# Designing a minibinder for a Bet v I/Major latex protein from Linum

How can a small helical protein grip a surface where proline rings and short nonpolar side chains lie among amides and charged groups? It must cover the nonpolar atoms without leaving polar ones cut off from both water and a partner. That is the problem at this site on a Bet v I/Major latex protein domain-containing protein from Linum.

Target sequence: MAQLQKLETKAPMKSPEKIAAFFRDSFTTLPRLLPDIFKTAEIVGGGHKAGPGSVMLFQYSLPGSPLMSMKVKWEEEAMDTEEEEEEEGKKSFTLTAIEGEVLEMYKGYSLKIEMDSNAGQSLWIIQYELANPNAPPLHAYIQVCNQLAKAFDKYC

Starting binder, 67 residues: SEKREKLKKELAELSKELSKFPDYEADKETRDDFLKNYLPGMTLAHAEAQLTIHKGFFEMFEREANQ

Computed backbone of the complex, before any changes:
Amino acid sequence: MAQLQKLETKAPMKSPEKIAAFFRDSFTTLPRLLPDIFKTAEIVGGGHKAGPGSVMLFQYSLPGSPLMSMKVKWEEEAMDTEEEEEEEGKKSFTLTAIEGEVLEMYKGYSLKIEMDSNAGQSLWIIQYELANPNAPPLHAYIQVCNQLAKAFDKYC
Amino acid sequence: SEKREKLKKELAELSKELSKFPDYEADKETRDDFLKNYLPGMTLAHAEAQLTIHKGFFEMFEREANQ
Repeated sequence: MAQLQKLETKAPMKSPEKIAAFFRDSFTTLPRLLPDIFKTAEIVGGGHKAGPGSVMLFQYSLPGSPLMSMKVKWEEEAMDTEEEEEEEGKKSFTLTAIEGEVLEMYKGYSLKIEMDSNAGQSLWIIQYELANPNAPPLHAYIQVCNQLAKAFDKYC
Repeated sequence: SEKREKLKKELAELSKELSKFPDYEADKETRDDFLKNYLPGMTLAHAEAQLTIHKGFFEMFEREANQ
């Protein structure tokens, strides 16, 4: 039986709203920001711009580990979400894995990022589905999320 | 079994050493969940893999702190 699991981390940031701007405008520069972890980053179909519906491909290694890859889709949002779901100064988007070694261990994997400009923080939420209870946890990916938040804050 | 438990002890100690870095402190709840809920039942293969990753992060943070 699949079990939905969640790991999350809250990162203090000066400009959390710029996380989405980075993915939109600068995703392909990710290896320059965190070269110890990310080795390549590209938008499937080419170019440097992304948005809801885009597919992004990157190669990465958790420190000390072999190179892996992940293809993620920037999920499209419901039409009227701004009025119902998002408070002023708080926005979110979701990246869902559609290919990668992570899907060999789990049935599903997604990353939701909540950008809270009023609170000066971002909340990074990894959701995944265990196919059996003995699958290893994804705690190292939470540490990668914290490194990304720190790097994004410096980027701007 | 003895090798597995030794590696799990090393992993717990290294995870606590990582908590001394500011960036890892932001992950405190995740580290505590890992140590409490996953480490006790970890297989030898998983413990070896996790130890490698933790050493990699430690070296990365140590390098960053020495800049």

All structures and effects on binding here are a computer's predictions, presumably reasonable but not measured. Every mutation is in the binder, and each mutant is compared with the parent sequence, meaning the best design so far.

1. Is F to L at position 57 predicted to be better, worse or a tie? Worse. In the parent sequence, F57 on the third helix rests against target P63, A140 and Q143. Leucine is also nonpolar but smaller, so it may fill that space poorly. The mutant cannot be placed reliably on the target and is dropped.

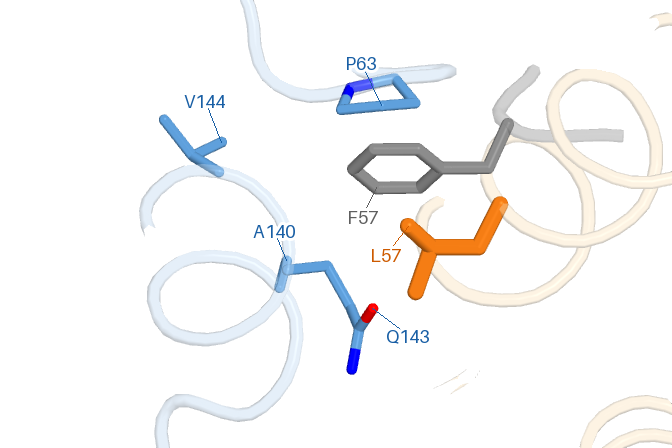
F to L at position 57, with the old side chain gray, the new one orange, and target P63, A140, Q143 and V144 blue. Throughout, dashed lines are the polar contacts of just the one model drawn; the text goes by what most predictions agree on, which may be fewer bonds.

2. Do F to I at position 57 and M to K at position 60 make a poorer binder? Yes, a poorer one by prediction, and both are discarded. The ring at 57 goes, and a charge replaces the methionine lying against target D36 and Q147. Lysine could in principle pair with that aspartate, but the modelled complex is too uncertain to tell.

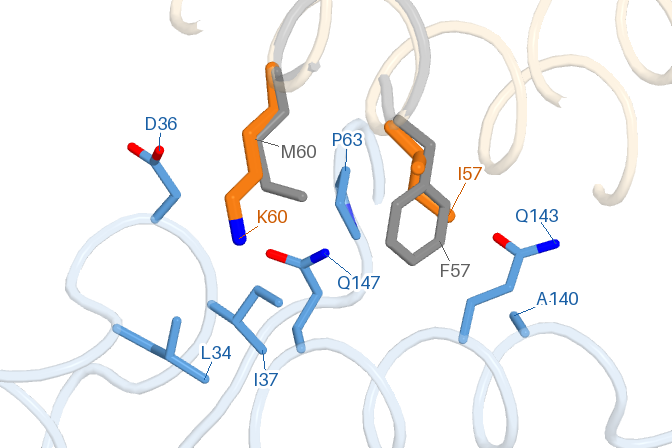
F to I at position 57 and M to K at position 60, overlaid on the earlier pose near target D36, P63, Q143 and Q147.

3. What verdict describes the predicted effect of T to N at position 30, F to Y at position 34 and F to M at position 57? Decline. On the binder's second helix, T30 normally meets target H139 and I142, while binder F34 meets target P137 and H139. Added polarity there or loss of the ring at 57 could be responsible. No dependable pose emerges, and the parent sequence stays.

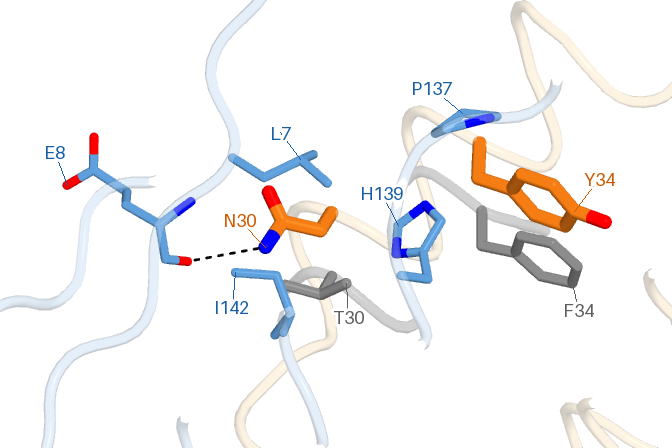
T to N at position 30 and F to Y at position 34, near target P137, H139 and I142.

4. Would a mutant with F to I at position 57 and E to R at position 64 bind less well? Yes, it is expected to, and it is set aside. Binder E64 forms a salt bridge with target K150, which arginine cannot reproduce. The new contacts are uncertain, but every mutant so far lacks F57, which suggests that the binder relies on this ring.

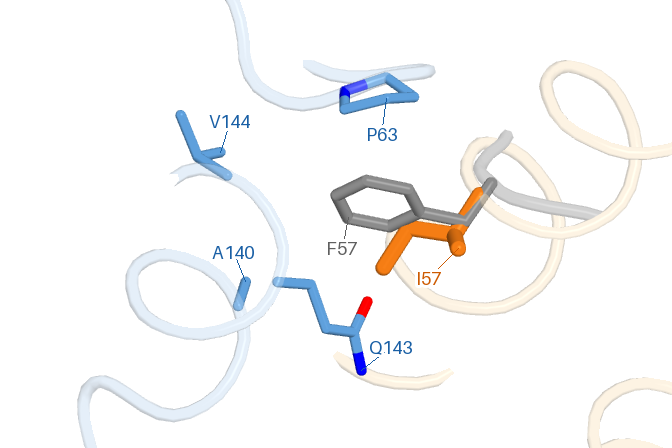
F to I at position 57, overlaid on the earlier pose beside target P63, A140, Q143 and V144.

5. Do F to Y at position 34 and Y to V at position 38 give a stronger binder? No, the prediction is weaker, and neither is kept. Both original rings lean on target P137 and H139. Valine may be too short to take over, although the mutant has no trustworthy pose in which to check this.

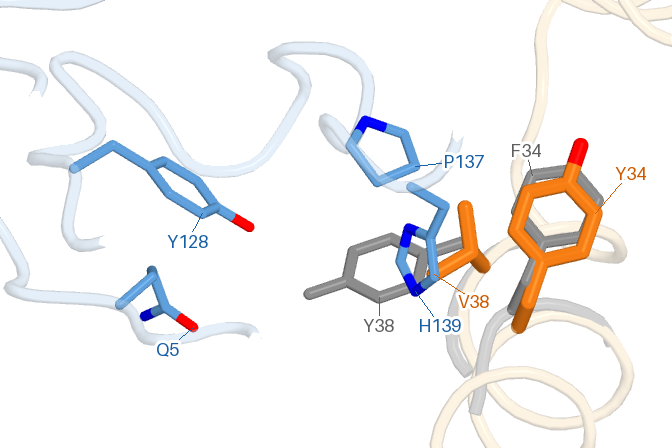
Y to V at position 38 and F to Y at position 34, overlaid on the earlier pose near target P137 and H139.

6. Better, worse or a tie: what is predicted for F to L at position 34 with H to N at position 46? Far better, and both enter the parent sequence. Binder N46 retains histidine's contact with target P136 and adds a hydrogen bond to the backbone of target N134, a natural role for an amide beside a loop. Binder L34 stays on target H139 but leaves P137. Either mutation, or both, may produce the gain.

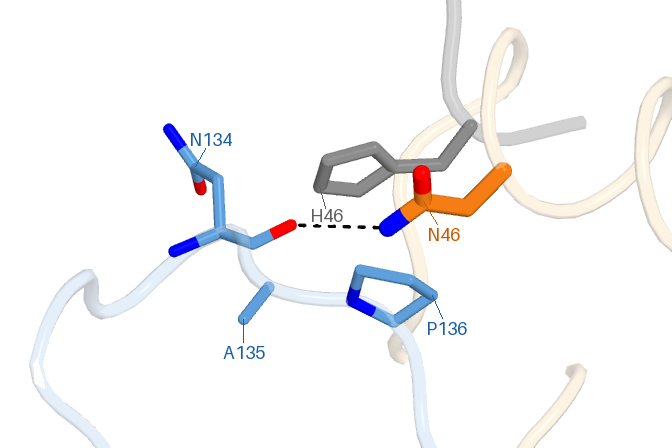
H to N at position 46, beside target N134, A135 and P136.

7. Is the binder poorer with Y to F at position 24, R to M at position 31 and L to Y at position 34? No, it is predicted to be better, and all three carry forward. Binder Y34 reaches target P137 and H139, and its backbone hydrogen bonds to the latter. Position 24 withdraws from target Q147 and only grazes K150, while position 31 still just brushes target Q143. Binder D27 gains a salt bridge to target K150, so the benefit could be indirect.

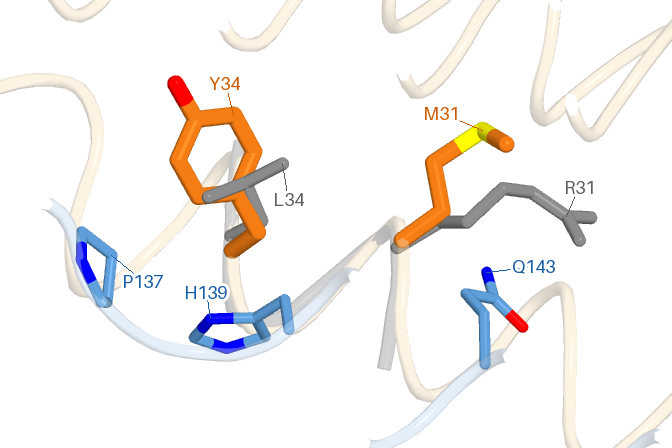
L to Y at position 34 and R to M at position 31, with target P137, H139 and Q143.

8. What does Y to L at position 34 alone do to computed binding? Improvement, and leucine is kept. It gives up target P137 and the hydrogen bond but still touches target H139. Binder H54 now settles against target H139 and Q143, and the backbone of binder A26 bonds to target N146. The smaller side chain may let its neighbors seat better, so the previous gain probably came from position 24 or 31.

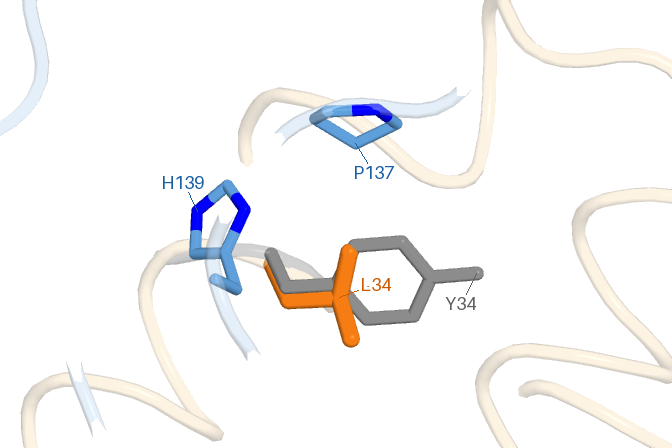
Y to L at position 34, beside target P137 and H139.

9. Would E to A at position 25 make the design bind less well? No, about as well in the prediction, so the parent sequence stands. Neither side chain has a lasting contact with the target. The backbone bond from binder A26 to target N146 disappears at no evident cost.

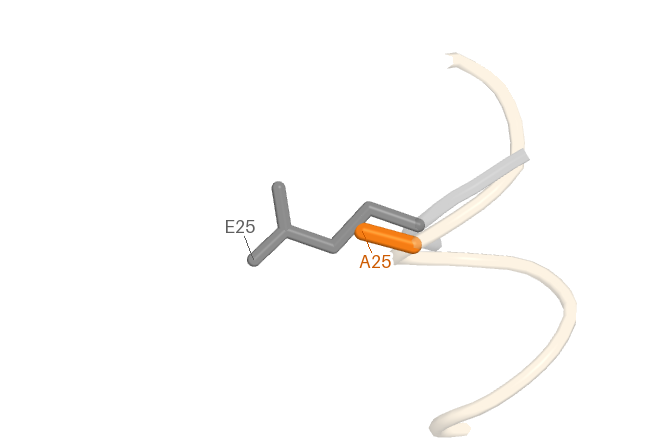
E to A at position 25, with no target residue near enough to draw.

10. Is a mutant with K to I at position 28 and M to Y at position 31 a stronger binder? No, its modelled binding is about the same, and it is not adopted. Position 28 stays clear of the target, and either residue at 31 merely skims target Q143. Hydrophobic bulk presumably earns little with so little to cover.

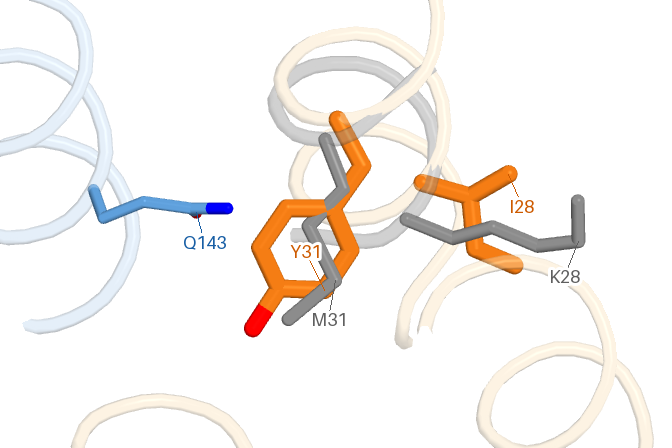
M to Y at position 31 and K to I at position 28, with target Q143.

11. Do F to Y at position 24, L to P at position 44 and E to L at position 62 rate as better, worse or a tie? Better, as computed, and this becomes the parent sequence. Position 24 remains at the fringe of target K150, and the other two never engage the target steadily. Binder Q50 gains contact with target P136, while binder R63 loses its salt bridge to target D36. These contacts do not explain the gain.

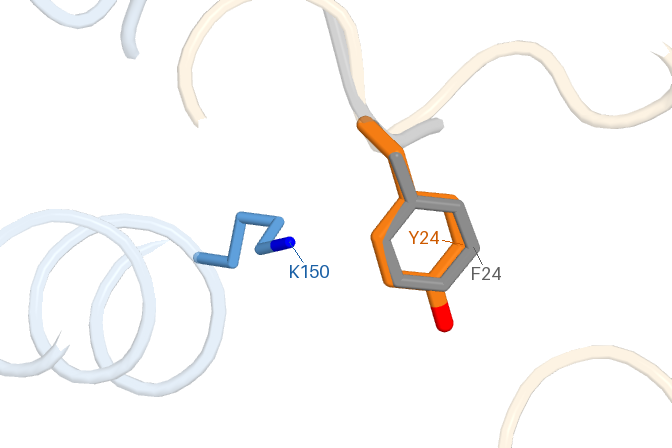
F to Y at position 24, near target K150.

12. Do L to Y at position 34, N to K at position 46 and I to T at position 53 yield a poorer binder? Yes, a far poorer one in the prediction, and all are rejected. Lysine loses the bond to the target N134 backbone and most of the contact with target P136. Binder Y34 hydrogen bonds to the target P137 backbone, and binder T53 to target P63 and S65. These additions apparently cannot offset the losses, which include binder T30 leaving target H139 and I142.

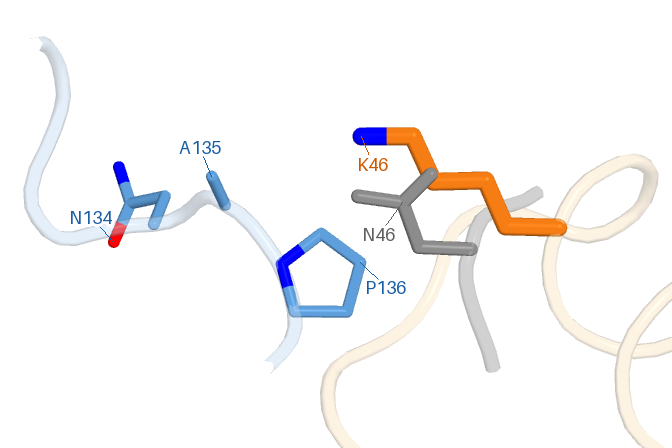
N to K at position 46, beside target N134, A135 and P136.

13. Which verdict sums up the predicted effect of E to K at position 64? None, or nearly so, and the parent sequence is retained. The glutamate by now only brushes target Q147, and lysine makes equally faint contact with the target's L34 and D36. Charge seems to matter little at this edge.

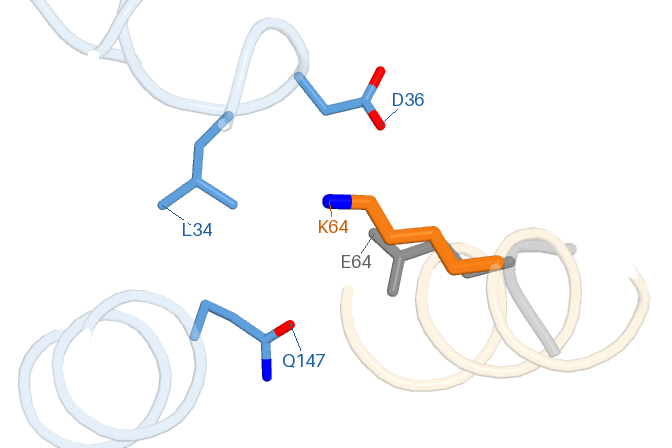
E to K at position 64, with target L34, D36 and Q147.

14. Would the design bind less well with L to I at position 34, Y to R at position 38 and E to K at position 64? Yes, far less well by prediction, so none is kept. Arginine touches and hydrogen bonds to target H139 but abandons tyrosine's contacts with target L7 and P137. Binder I34 still meets target H139, and binder K64 pairs with target D36. Since that lysine alone is neutral, the lost ring or isoleucine's different branching is the likelier cause.

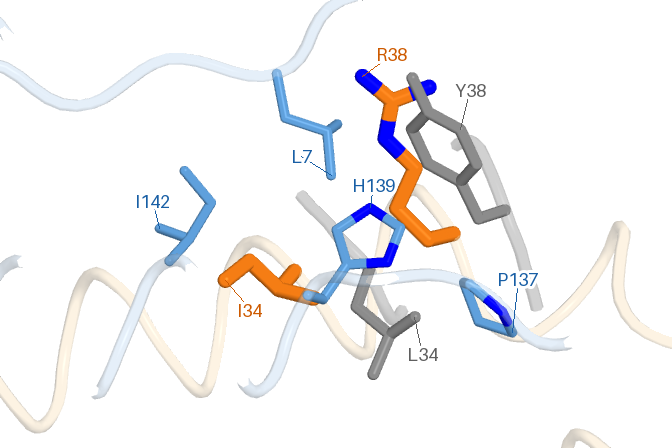
Y to R at position 38 and L to I at position 34, near target L7, P137, H139 and I142.

15. Do L to S at position 34 and H to Q at position 54 strengthen binding? No, predicted binding is much weaker, and the mutant is dropped. Serine scarcely reaches target H139, and glutamine loses histidine's hold on target H139 and Q143. Binder T30 also slips off target H139, so uncovering that ring is a plausible cause.

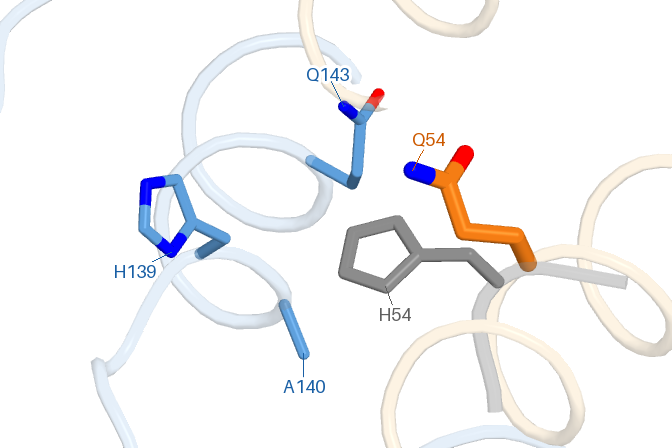
H to Q at position 54, with target H139, A140 and Q143.

16. Which tag fits L to F at position 34, N to F at position 46 and H to F at position 54: better, worse or tie? Worse, by a wide computed margin, and the parent sequence holds. All three rings find partners: 34 on target P137 and H139, 46 on target M105, N134 and P136, and 54 on target H139 and Q143. However, the bond to the target N134 backbone is gone. That loss, or crowding, may outweigh the added contact.

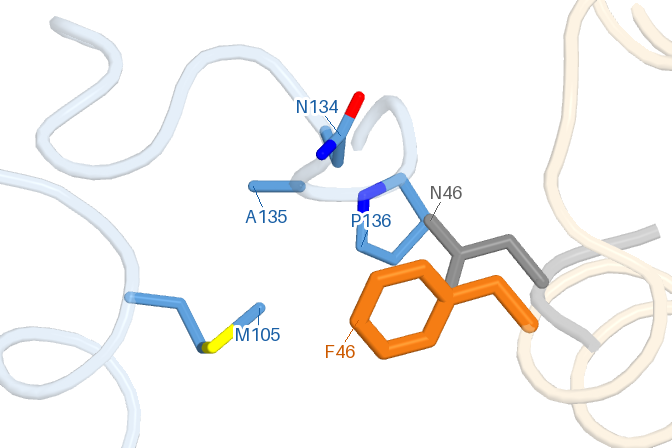
N to F at position 46, among target M105, N134, A135 and P136.

17. Is a mutant with D to E at position 23, T to Q at position 30 and E to S at position 64 a poorer binder? Yes, it is modelled as poorer and goes no further. Threonine nestles against target H139, I142 and Q143 while bonding to N146. Of these, glutamine keeps only I142 and bonds to the target E8 backbone instead, perhaps because it is too long. Position 23 also loses its backbone bond to target K150, and serine at 64 has no steady partner.

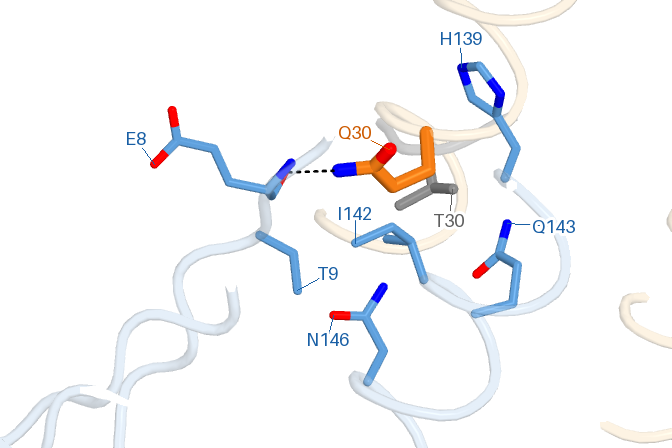
T to Q at position 30, near target E8, H139, I142, Q143 and N146.

18. What word captures the expected result of L to F at position 34, F to Y at position 57 and F to L at position 61? Decline, so nothing carries forward. Binder F34 adds contact with target P137. Binder Y57 bonds to the target A140 backbone but loses target L62 and V144, suggesting that a hydroxyl shifts the ring off its nonpolar seat. Binder L61 largely surrenders phenylalanine's contacts with target Q143 and Q147. Any of the three could contribute.

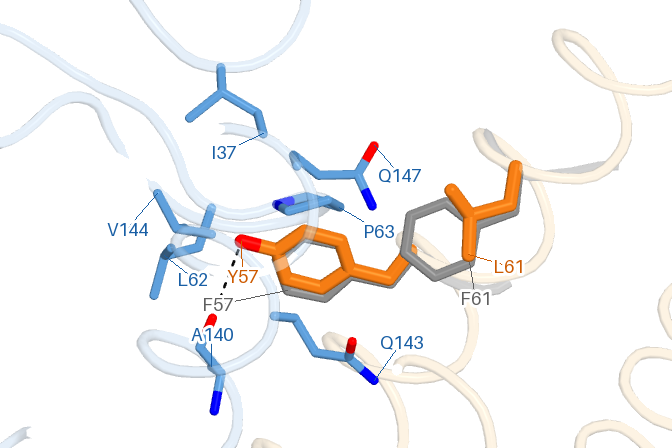
F to Y at position 57 and F to L at position 61, with target L62, A140, Q143, V144 and Q147.

19. Would D to L at position 33 with Y to F at position 38 bind less well? Yes, the prediction falls sharply, and both are rejected. Aspartate touches and hydrogen bonds to target H139, whereas leucine finds no stable contact. Phenylalanine keeps target H139 but loses L7 and P137. Both mutations remove oxygen atoms near the histidine, which suggests that hydrophobic cover alone is insufficient there.

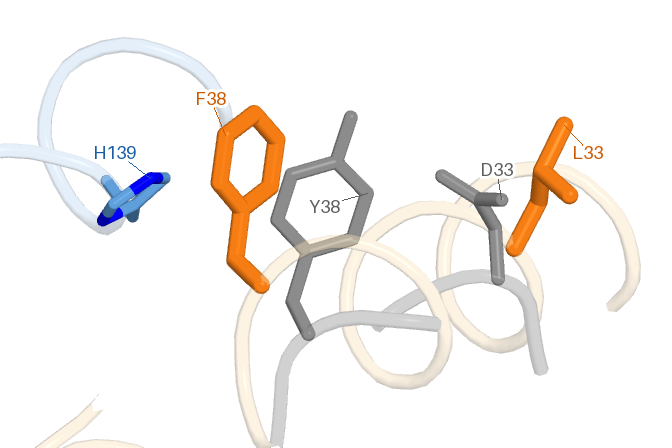
Y to F at position 38 and D to L at position 33 beside target H139, with the old binder overlaid on the new pose.

The best design overall is mutant 11, which has a confidently modelled interface and is predicted to bind far better than the start. Its net mutations are R to M at position 31, F to L at position 34, L to P at position 44, H to N at position 46 and E to L at position 62.

Final binder: SEKREKLKKELAELSKELSKFPDYEADKETMDDLLKNYLPGMTPANAEAQLTIHKGFFEMFLREANQ

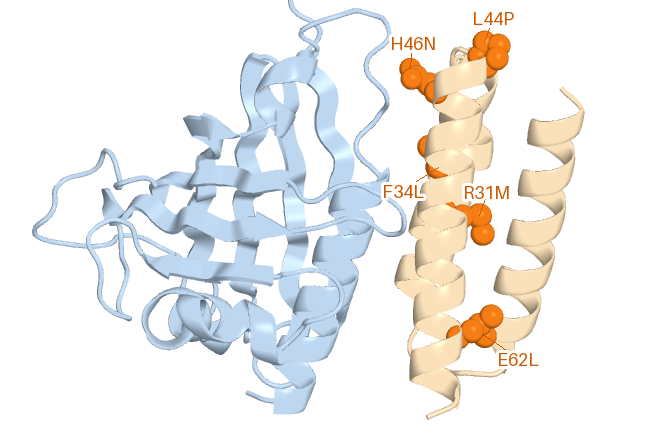
The final complex, with the target pale blue, the binder pale orange and side chains that differ from the start as orange spheres.

What, then, does this target want? The predictions favor surrounding target H139 with mixed chemistry: a compact threonine at binder position 30, a hydrogen-bonding aspartate at 33, leucine at 34, tyrosine at 38 and histidine at 54. They favor phenylalanine at 57, between the target's L62 and P63 loop and the helix bearing A140 and V144, with another at 61 over target Q143 and Q147. Toward the edges, they favor a short amide at 46 for the target N134 backbone, while the untested aspartate at 27 pairs with target K150.

Only the preferences for phenylalanine over leucine at 57 and leucine over tyrosine at 34 rest on single mutations, and the others are inferred from combinations. Positions 25, 28, 31 and 64 appear more tolerant. The predictions disfavor replacing the rings at 38 and 57, putting a long or bulky residue at 46, and stripping either packing or polar partners from target H139. A new hydrogen bond or salt bridge is not expected to pay if it costs that close fit.